# Antibody Fv design against a gammaproteobacterial DUF2188 domain-containing protein

Target sequence: MMIKVQHQDHQWQVVQPDAAPVPFESGASAFDFANDLARAHHAETGDSSGVRVEVGEAFVDAVHYD

Starting Fv, heavy (HC) and light (LC) chains, each numbered sequentially: VH: EVQLVESGGGLVQPGGSLRLSCAASGFDIDINSIHWVRQAPGKGLEWVASIFPVVGRTSYADSVKGRFTISADTSKNTAYLQMNSLRAEDTAVYYCARIPRLSGGGSYAVDYWGQGTLVTVSS VL: DIQMTQSPSSLSASVGDRVTITCRASQSIYNYLAWYQQKPGKAPKLLIYSASTLQSGVPSRFSGSRSGTDFTLTISSLQPEDFATYYCQQDLSPYSPFTFGQGTKVEIK

Predicted complex (target, then binder):
Amino acid sequence: MMIKVQHQDHQWQVVQPDAAPVPFESGASAFDFANDLARAHHAETGDSSGVRVEVGEAFVDAVHYD
Amino acid sequence: EVQLVESGGGLVQPGGSLRLSCAASGFDIDINSIHWVRQAPGKGLEWVASIFPVVGRTSYADSVKGRFTISADTSKNTAYLQMNSLRAEDTAVYYCARIPRLSGGGSYAVDYWGQGTLVTVSS
Amino acid sequence: DIQMTQSPSSLSASVGDRVTITCRASQSIYNYLAWYQQKPGKAPKLLIYSASTLQSGVPSRFSGSRSGTDFTLTISSLQPEDFATYYCQQDLSPYSPFTFGQGTKVEIK
Repeated sequence: MMIKVQHQDHQWQVVQPDAAPVPFESGASAFDFANDLARAHHAETGDSSGVRVEVGEAFVDAVHYD
Repeated sequence: EVQLVESGGGLVQPGGSLRLSCAASGFDIDINSIHWVRQAPGKGLEWVASIFPVVGRTSYADSVKGRFTISADTSKNTAYLQMNSLRAEDTAVYYCARIPRLSGGGSYAVDYWGQGTLVTVSS
Repeated sequence: DIQMTQSPSSLSASVGDRVTITCRASQSIYNYLAWYQQKPGKAPKLLIYSASTLQSGVPSRFSGSRSGTDFTLTISSLQPEDFATYYCQQDLSPYSPFTFGQGTKVEIK
């Protein structure tokens, strides 16, 4: 499962599959929320999960659990 | 070629301050995590602080929280460790370390270390 | 906090010996464990990550394994250049506090 942290138009948000985006005022809080979701998914299911940080057209895969 | 070069170590009195620099080359610190790890003479490795600049995430070991501040100047591709209220037990070699971001790879081990810079806190 | 208990603290062995170093995590860390080698006056060097994956350029005599919260570094045939101190490190997340084991000094006679 890939959770995305996006920074667009001076707004941070977390996007996860099958859920509405969740806005955040800071990148750190968005990242912490996304990381907690990815860790919980891996812990609950055993499936791979991760966090991708997207800024403009660039991205980094910051976290991976498997 | 990935390189990390620490500087700013030296002799300082207890209660004093010092700022360490970690100049990075061969990669962009903005989209990587940078860490400070220290080693007291004859002792083991101790994690000190981390920064992930792209999201502004920082964290600190309990032993330094409130006294040390990690920061980054992404325009200079350099991380810093501001050390205040220094104590004798802060005497150590301070290493700058990179943990790579891995697509599909699942490791947060340090893949590159700097050479270290010595901080001595002594009266 | 996750504590890493590393043993032994030191050992002496002959060239050619099989050497085993153990780390135990105080709670589950899955396979998020790394092993480092450090020679006197040098920075640490990554040997193994994800408990058992050998870092590029590391000799195949090094291997790692996991059984629950117990992790093992093995040197199958000790060489003179393997004189060093070895550290394990939990690396559950690059943005959470992580800890090192206390170190194991390997002396070659």

Binding was never measured; all structures and outcomes here are computational predictions.

## Round 1

The first mutations were HC V54I+R101K and LC L92F+Y95F. HC V54 had grazed target W12 and V55, and HC R101 contacted target V60 and D61. LC L92 grazed target Y65, while LC Y95 met target F31 and V63.

Predicted interaction was favoured, and this became the baseline. HC I54 settled against target V53, V55 and V60, perhaps filling that hydrophobic patch better. HC K101 kept only target V60, LC F95 kept only target F31, and LC F92 remained peripheral.

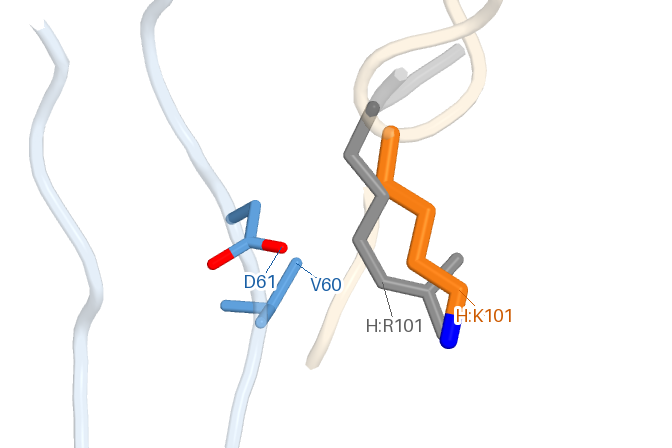
HC R101K beside target V60 and D61, with the old side chain gray, the new orange and the target blue. The close-ups each come from a single predicted structure, whose polar contacts are dashed; the description keeps to bonds found in a majority of the models.

## Round 2

Next came HC G105L+G106S and LC Y32F+F95T. The glycines had brushed target D66 and H64. LC Y32 contacted target Y65 and hydrogen-bonded to the D66 backbone; LC F95 met target F31.

Against the baseline, predicted binding was weaker. HC S106 and LC F32 both contacted target Y65, but losing the tyrosine's hydrogen bond and the aromatic contact with target F31 may have mattered more.

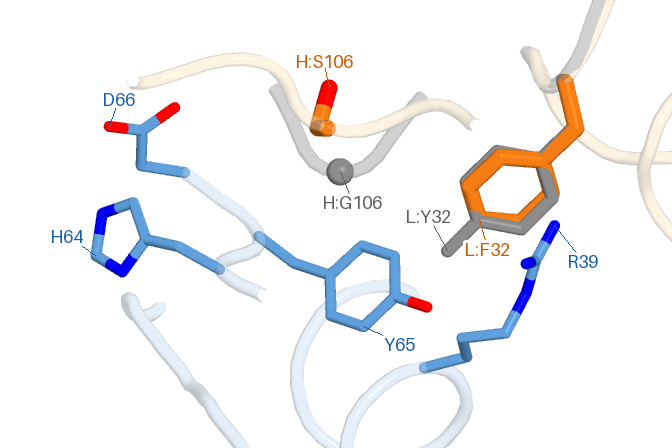
LC Y32F and HC G106S near target R39, H64, Y65 and D66.

## Round 3

HC I31V+Y108K joined LC Y32W. HC I31 had touched target V60, HC Y108 bonded to the target backbone at A62 and H64, and LC Y32 bonded to that of D66.

The variant was annotated as probably a worse binder. HC V31 retained target V60 and LC W32 lay against target Y65, but neither tyrosine's hydrogen bonds were replaced, a plausible cost.

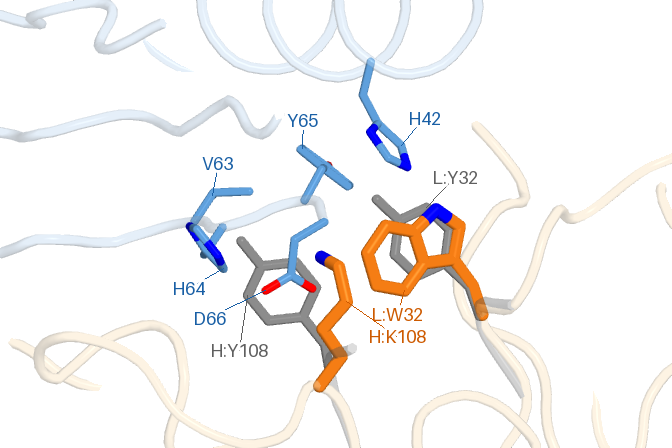
LC Y32W and HC Y108K near target H42 and V63 through D66.

## Round 4

HC V55H+L102Y+G105L changed two marginal CDR-H3 residues and a CDR-H2 valine nestled among target W12, G27, F31 and V53.

The variant gave a large predicted affinity loss. It could not be placed reliably; the larger, polar histidine may have fitted that hydrophobic pocket poorly.

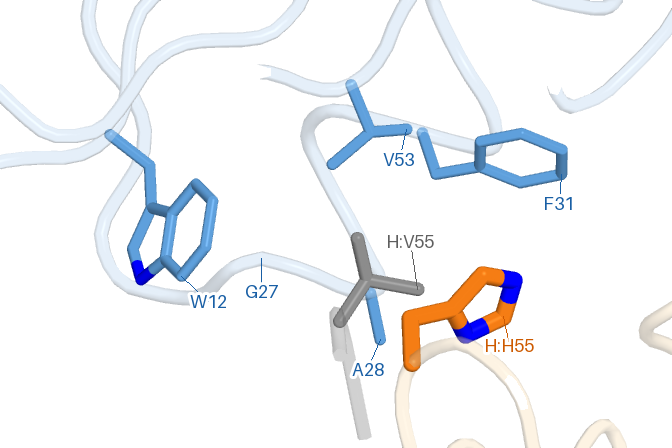
HC V55H among target W12, G27, A28, F31 and V53.

## Round 5

HC R57N+L102Q+G105Y altered the same CDR-H3 positions and an arginine that contacted target A28 and formed a salt bridge with target D32.

Predicted interaction was strongly disfavoured. No dependable complex emerged. Neutral asparagine cannot preserve the salt bridge, although the CDR-H3 mutations could also have contributed.

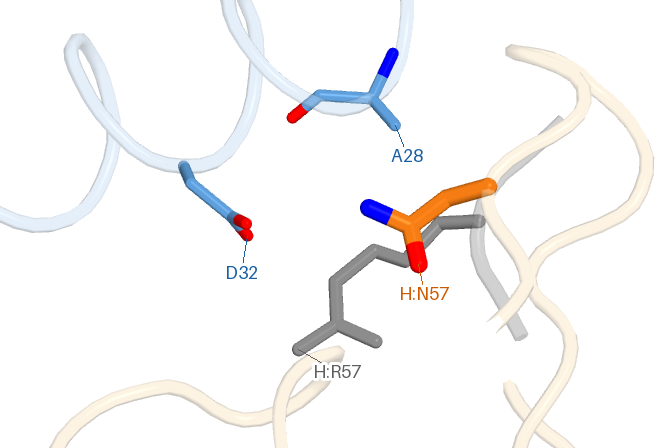
HC R57N beside target A28 and D32.

## Round 6

HC I31D+I54G+K101R accompanied LC F98L. All three HC residues had contacted target V60, whereas LC F98 had no lasting contact.

Compared with the baseline, modelled binding was far weaker. Placement was uncertain, but exchanging isoleucines for a charge and a glycine probably stripped hydrophobic cover from the target's strands.

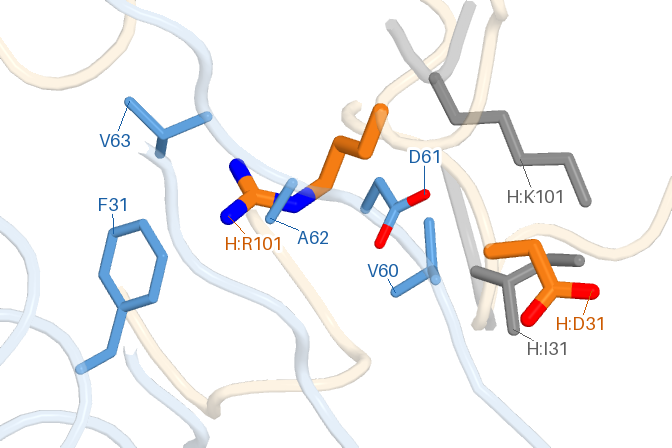
HC I31D+K101R near target F31 and V60 through V63, overlaid on the baseline pose.

## Round 7

This round combined HC G56R+L102R with LC Y30M+Y32F. Only LC Y32 had substantial contacts, with target Y65 and D66; HC G56 just reached target A28.

The annotation was probably a much worse binder. No trustworthy contacts were available to explain it, though arginine might have crowded the CDR-H2 turn.

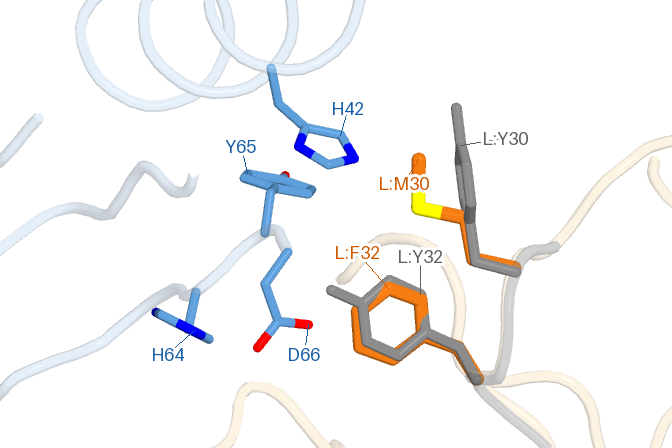
LC Y30M+Y32F near target H42 and H64 through D66, overlaid on the baseline pose.

## Round 8

HC I54K+K101R was paired with LC F92L. HC I54 had covered target V53, V55 and V60, HC K101 touched target V60, and LC F92 skimmed target Y65.

Predicted affinity fell. The Fv docked differently, with HC K54 at target P23 and F24, HC R101 salt-bridged to target D36, and LC L92 at target R39 and A43. The valine patch probably could not accommodate a charge.

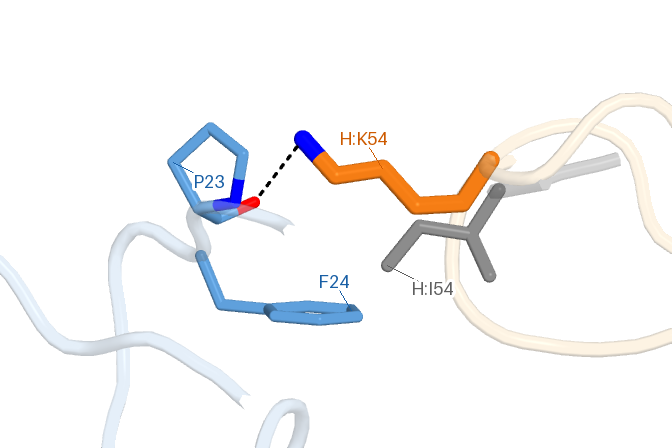
HC I54K beside target P23 and F24 in the new pose.

## Round 9

HC L102A+G104S+A109E altered CDR-H3. The leucine had grazed target D61 and H64; the other two had no persistent contacts.

Interaction was predicted to be favoured, making this the baseline. HC S104 brushed target H64, while HC A102 and E109 made no lasting contact. HC K101 and Y108 lost their packing against target V60 and V63, respectively. These contacts did not explain the gain.

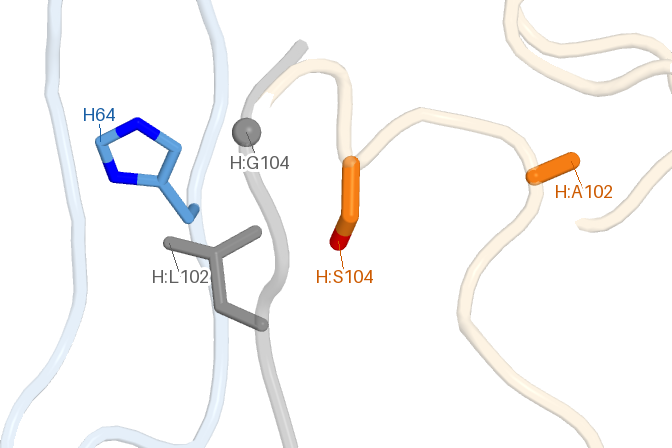
HC L102A+G104S near target H64.

## Round 10

HC I31P+G56P+G106I followed. HC I31 had rested on target V60, HC G56 skimmed target A28, and HC G106 had no regular partner.

Predicted binding was far weaker than the baseline's. The complex was poorly defined; introducing prolines and removing flexible glycines may have distorted the loops.

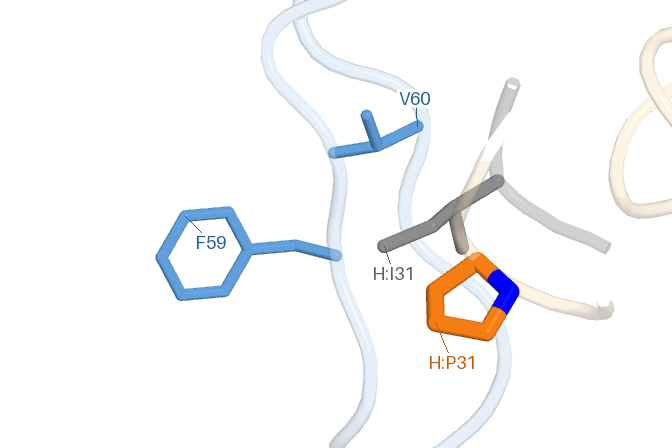
HC I31P beside target F59 and V60.

## Round 11

HC I31D+K101R came with LC Y30S+F92L. HC I31 had contacted target V60, LC Y30 target A43, and LC F92 target R39; HC K101 was unengaged.

This was marked as probably a much poorer binder. HC D31 and R101 both touched target V60, but LC S30 disengaged and LC L92 lost the backbone hydrogen bond to target R39. A looser hold on the helix and charge beside a valine were plausible causes.

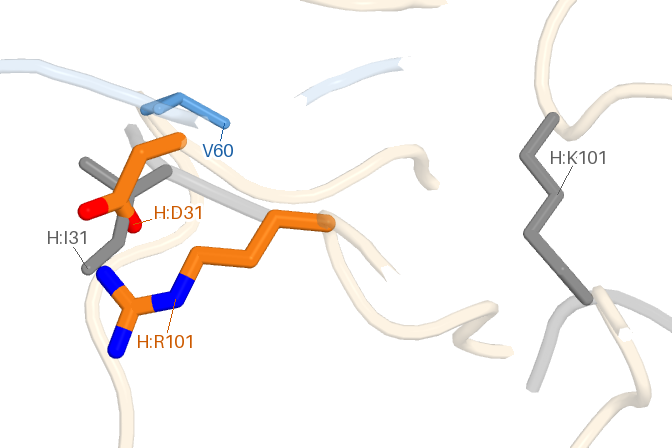
HC I31D+K101R beside target V60.

## Round 12

The mutations were HC R57L+K101R and LC Y32F+D91Y. HC R57 had paired with target D32, and LC Y32 now hydrogen-bonded to target H42. The other two lacked stable contacts.

Predicted affinity dropped sharply. The pose shifted: HC L57 met target F31, LC F32 disengaged, and contacts with target V60 and A43 disappeared. Removing both polar anchors probably let the Fv slip.

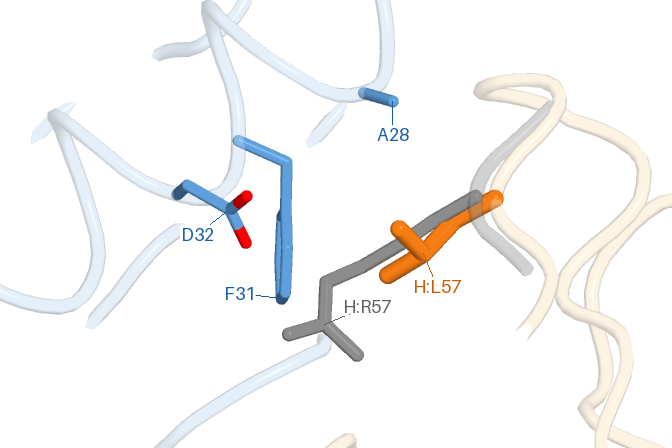
HC R57L near target A28, F31 and D32.

## Round 13

HC G56L+S104V joined LC Y30W+F92S. The HC residues had grazed target A28 and H64, while LC Y30 and F92 lay against target A43 and R39.

Modelled interaction was disfavoured. HC V104 gained a backbone hydrogen bond with target H64, and LC S92 kept the one to target R39. However, packing thinned at both LC positions, which may have outweighed the new bond.

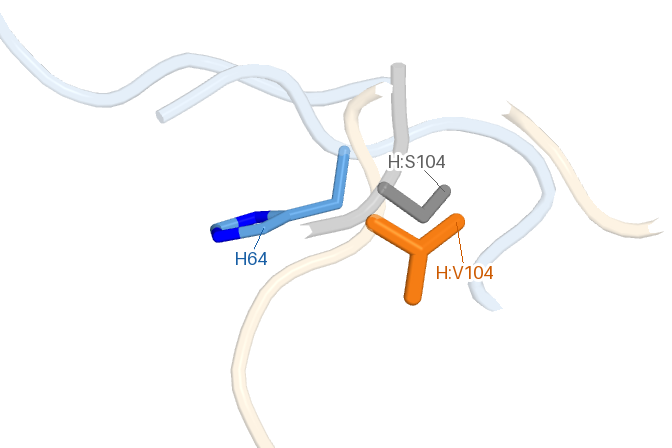
HC S104V beside target H64.

## Round 14

HC D28S+S33A accompanied LC P94A+F95Y. LC P94 had lightly touched target D36 and R39; the others, now including LC F95, had no persistent contacts.

Against the baseline, predicted binding was stronger, and the mutations were kept. LC Y95 contacted target F31 and A62 and hydrogen-bonded to the latter's backbone. LC A94 brushed target N35, V63 and Y65, and HC I54 reached target A58. The restored hydroxyl may have anchored the ring, though no mutation was isolated.

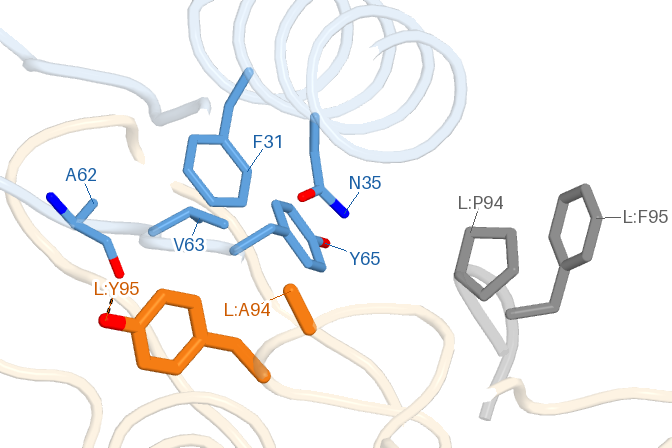
LC P94A+F95Y near target F31, N35, A62, V63 and Y65.

## Round 15

HC A33S+F52K+I54V+K101R came next. HC F52 had spanned target F31, V60 and A62, and HC I54 covered the valine patch. HC A33 and K101 made little or no contact.

The annotation was probably a far worse binder. No reliable arrangement was found. Lysine in place of a central aromatic ring was the likeliest cause, perhaps compounded by the smaller HC V54.

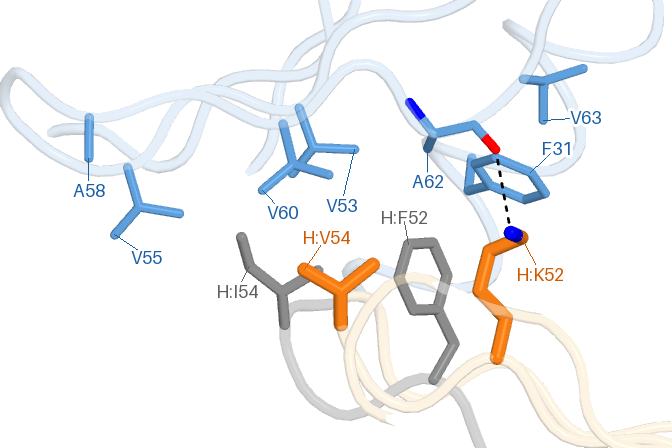
HC F52K+I54V near target F31, V53, V55, V60 and A62.

## Round 16

HC V55I+Y108F was combined with LC Y30P+S93G. HC V55 had occupied its pocket, backbone-bonded to target A28, and HC Y108 grazed target H64. LC Y30 touched target A43, and the LC S93 backbone bonded to target N35.

The predicted affinity loss was large. HC I55 stayed in the pocket without its backbone bond, and the other mutated residues disengaged. HC F52 and R57 lost target F31, and LC Y32 lost its bond to target H42. Extra pocket bulk or altered LC loops may have unseated the Fv.

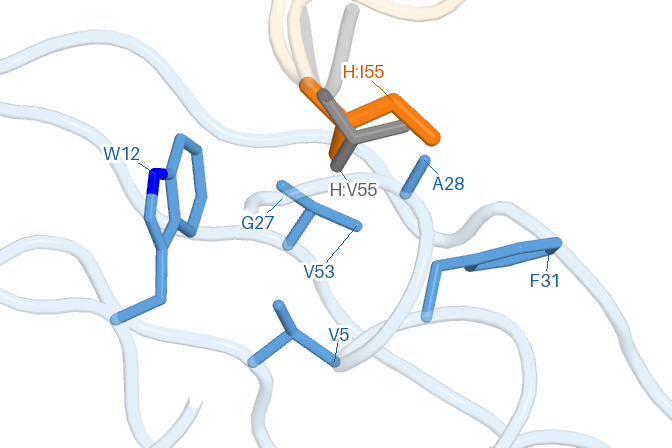
HC V55I among target V5, W12, G27, A28, F31 and V53.

## What the predictions favoured

The round 14 design was best, with far stronger predicted binding than the start and a confidently modelled interface. It carried HC D28S+S33A+V54I+R101K+L102A+G104S+A109E and LC L92F+P94A.

Final Fv: VH: EVQLVESGGGLVQPGGSLRLSCAASGFSIDINAIHWVRQAPGKGLEWVASIFPIVGRTSYADSVKGRFTISADTSKNTAYLQMNSLRAEDTAVYYCARIPKASSGGSYEVDYWGQGTLVTVSS VL: DIQMTQSPSSLSASVGDRVTITCRASQSIYNYLAWYQQKPGKAPKLLIYSASTLQSGVPSRFSGSRSGTDFTLTISSLQPEDFATYYCQQDFSAYSPFTFGQGTKVEIK

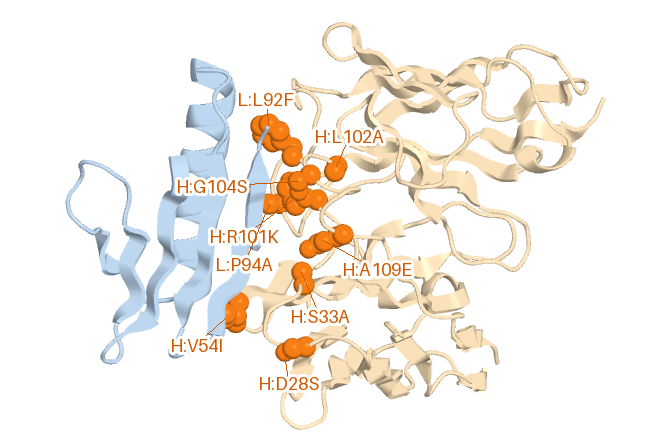
The final complex, with the target pale blue, the binder pale orange and side chains differing from the start as orange spheres.

Because mutations came in groups, individual preferences remained inferences. The predictions favoured a hydrophobic core: isoleucines at HC 31 and 54 on the target's strand valines, phenylalanine at HC 52 against target F31, and a compact valine at HC 55 beside target W12.

Polar anchors surrounded it, with HC R57 pairing with target D32, LC Y32 and Y95 bonding to target H42 and A62, and the LC S93 backbone to target N35. Aromatic LC Y30 and F92 covered the target helix at A43 and R39, while small HC S103 and S104 met target H64.

The changes to avoid were charge or excess bulk in the core, loss of the anchoring arginine or tyrosines' hydrogen bonds, new loop prolines, and bulky replacements for loop glycines.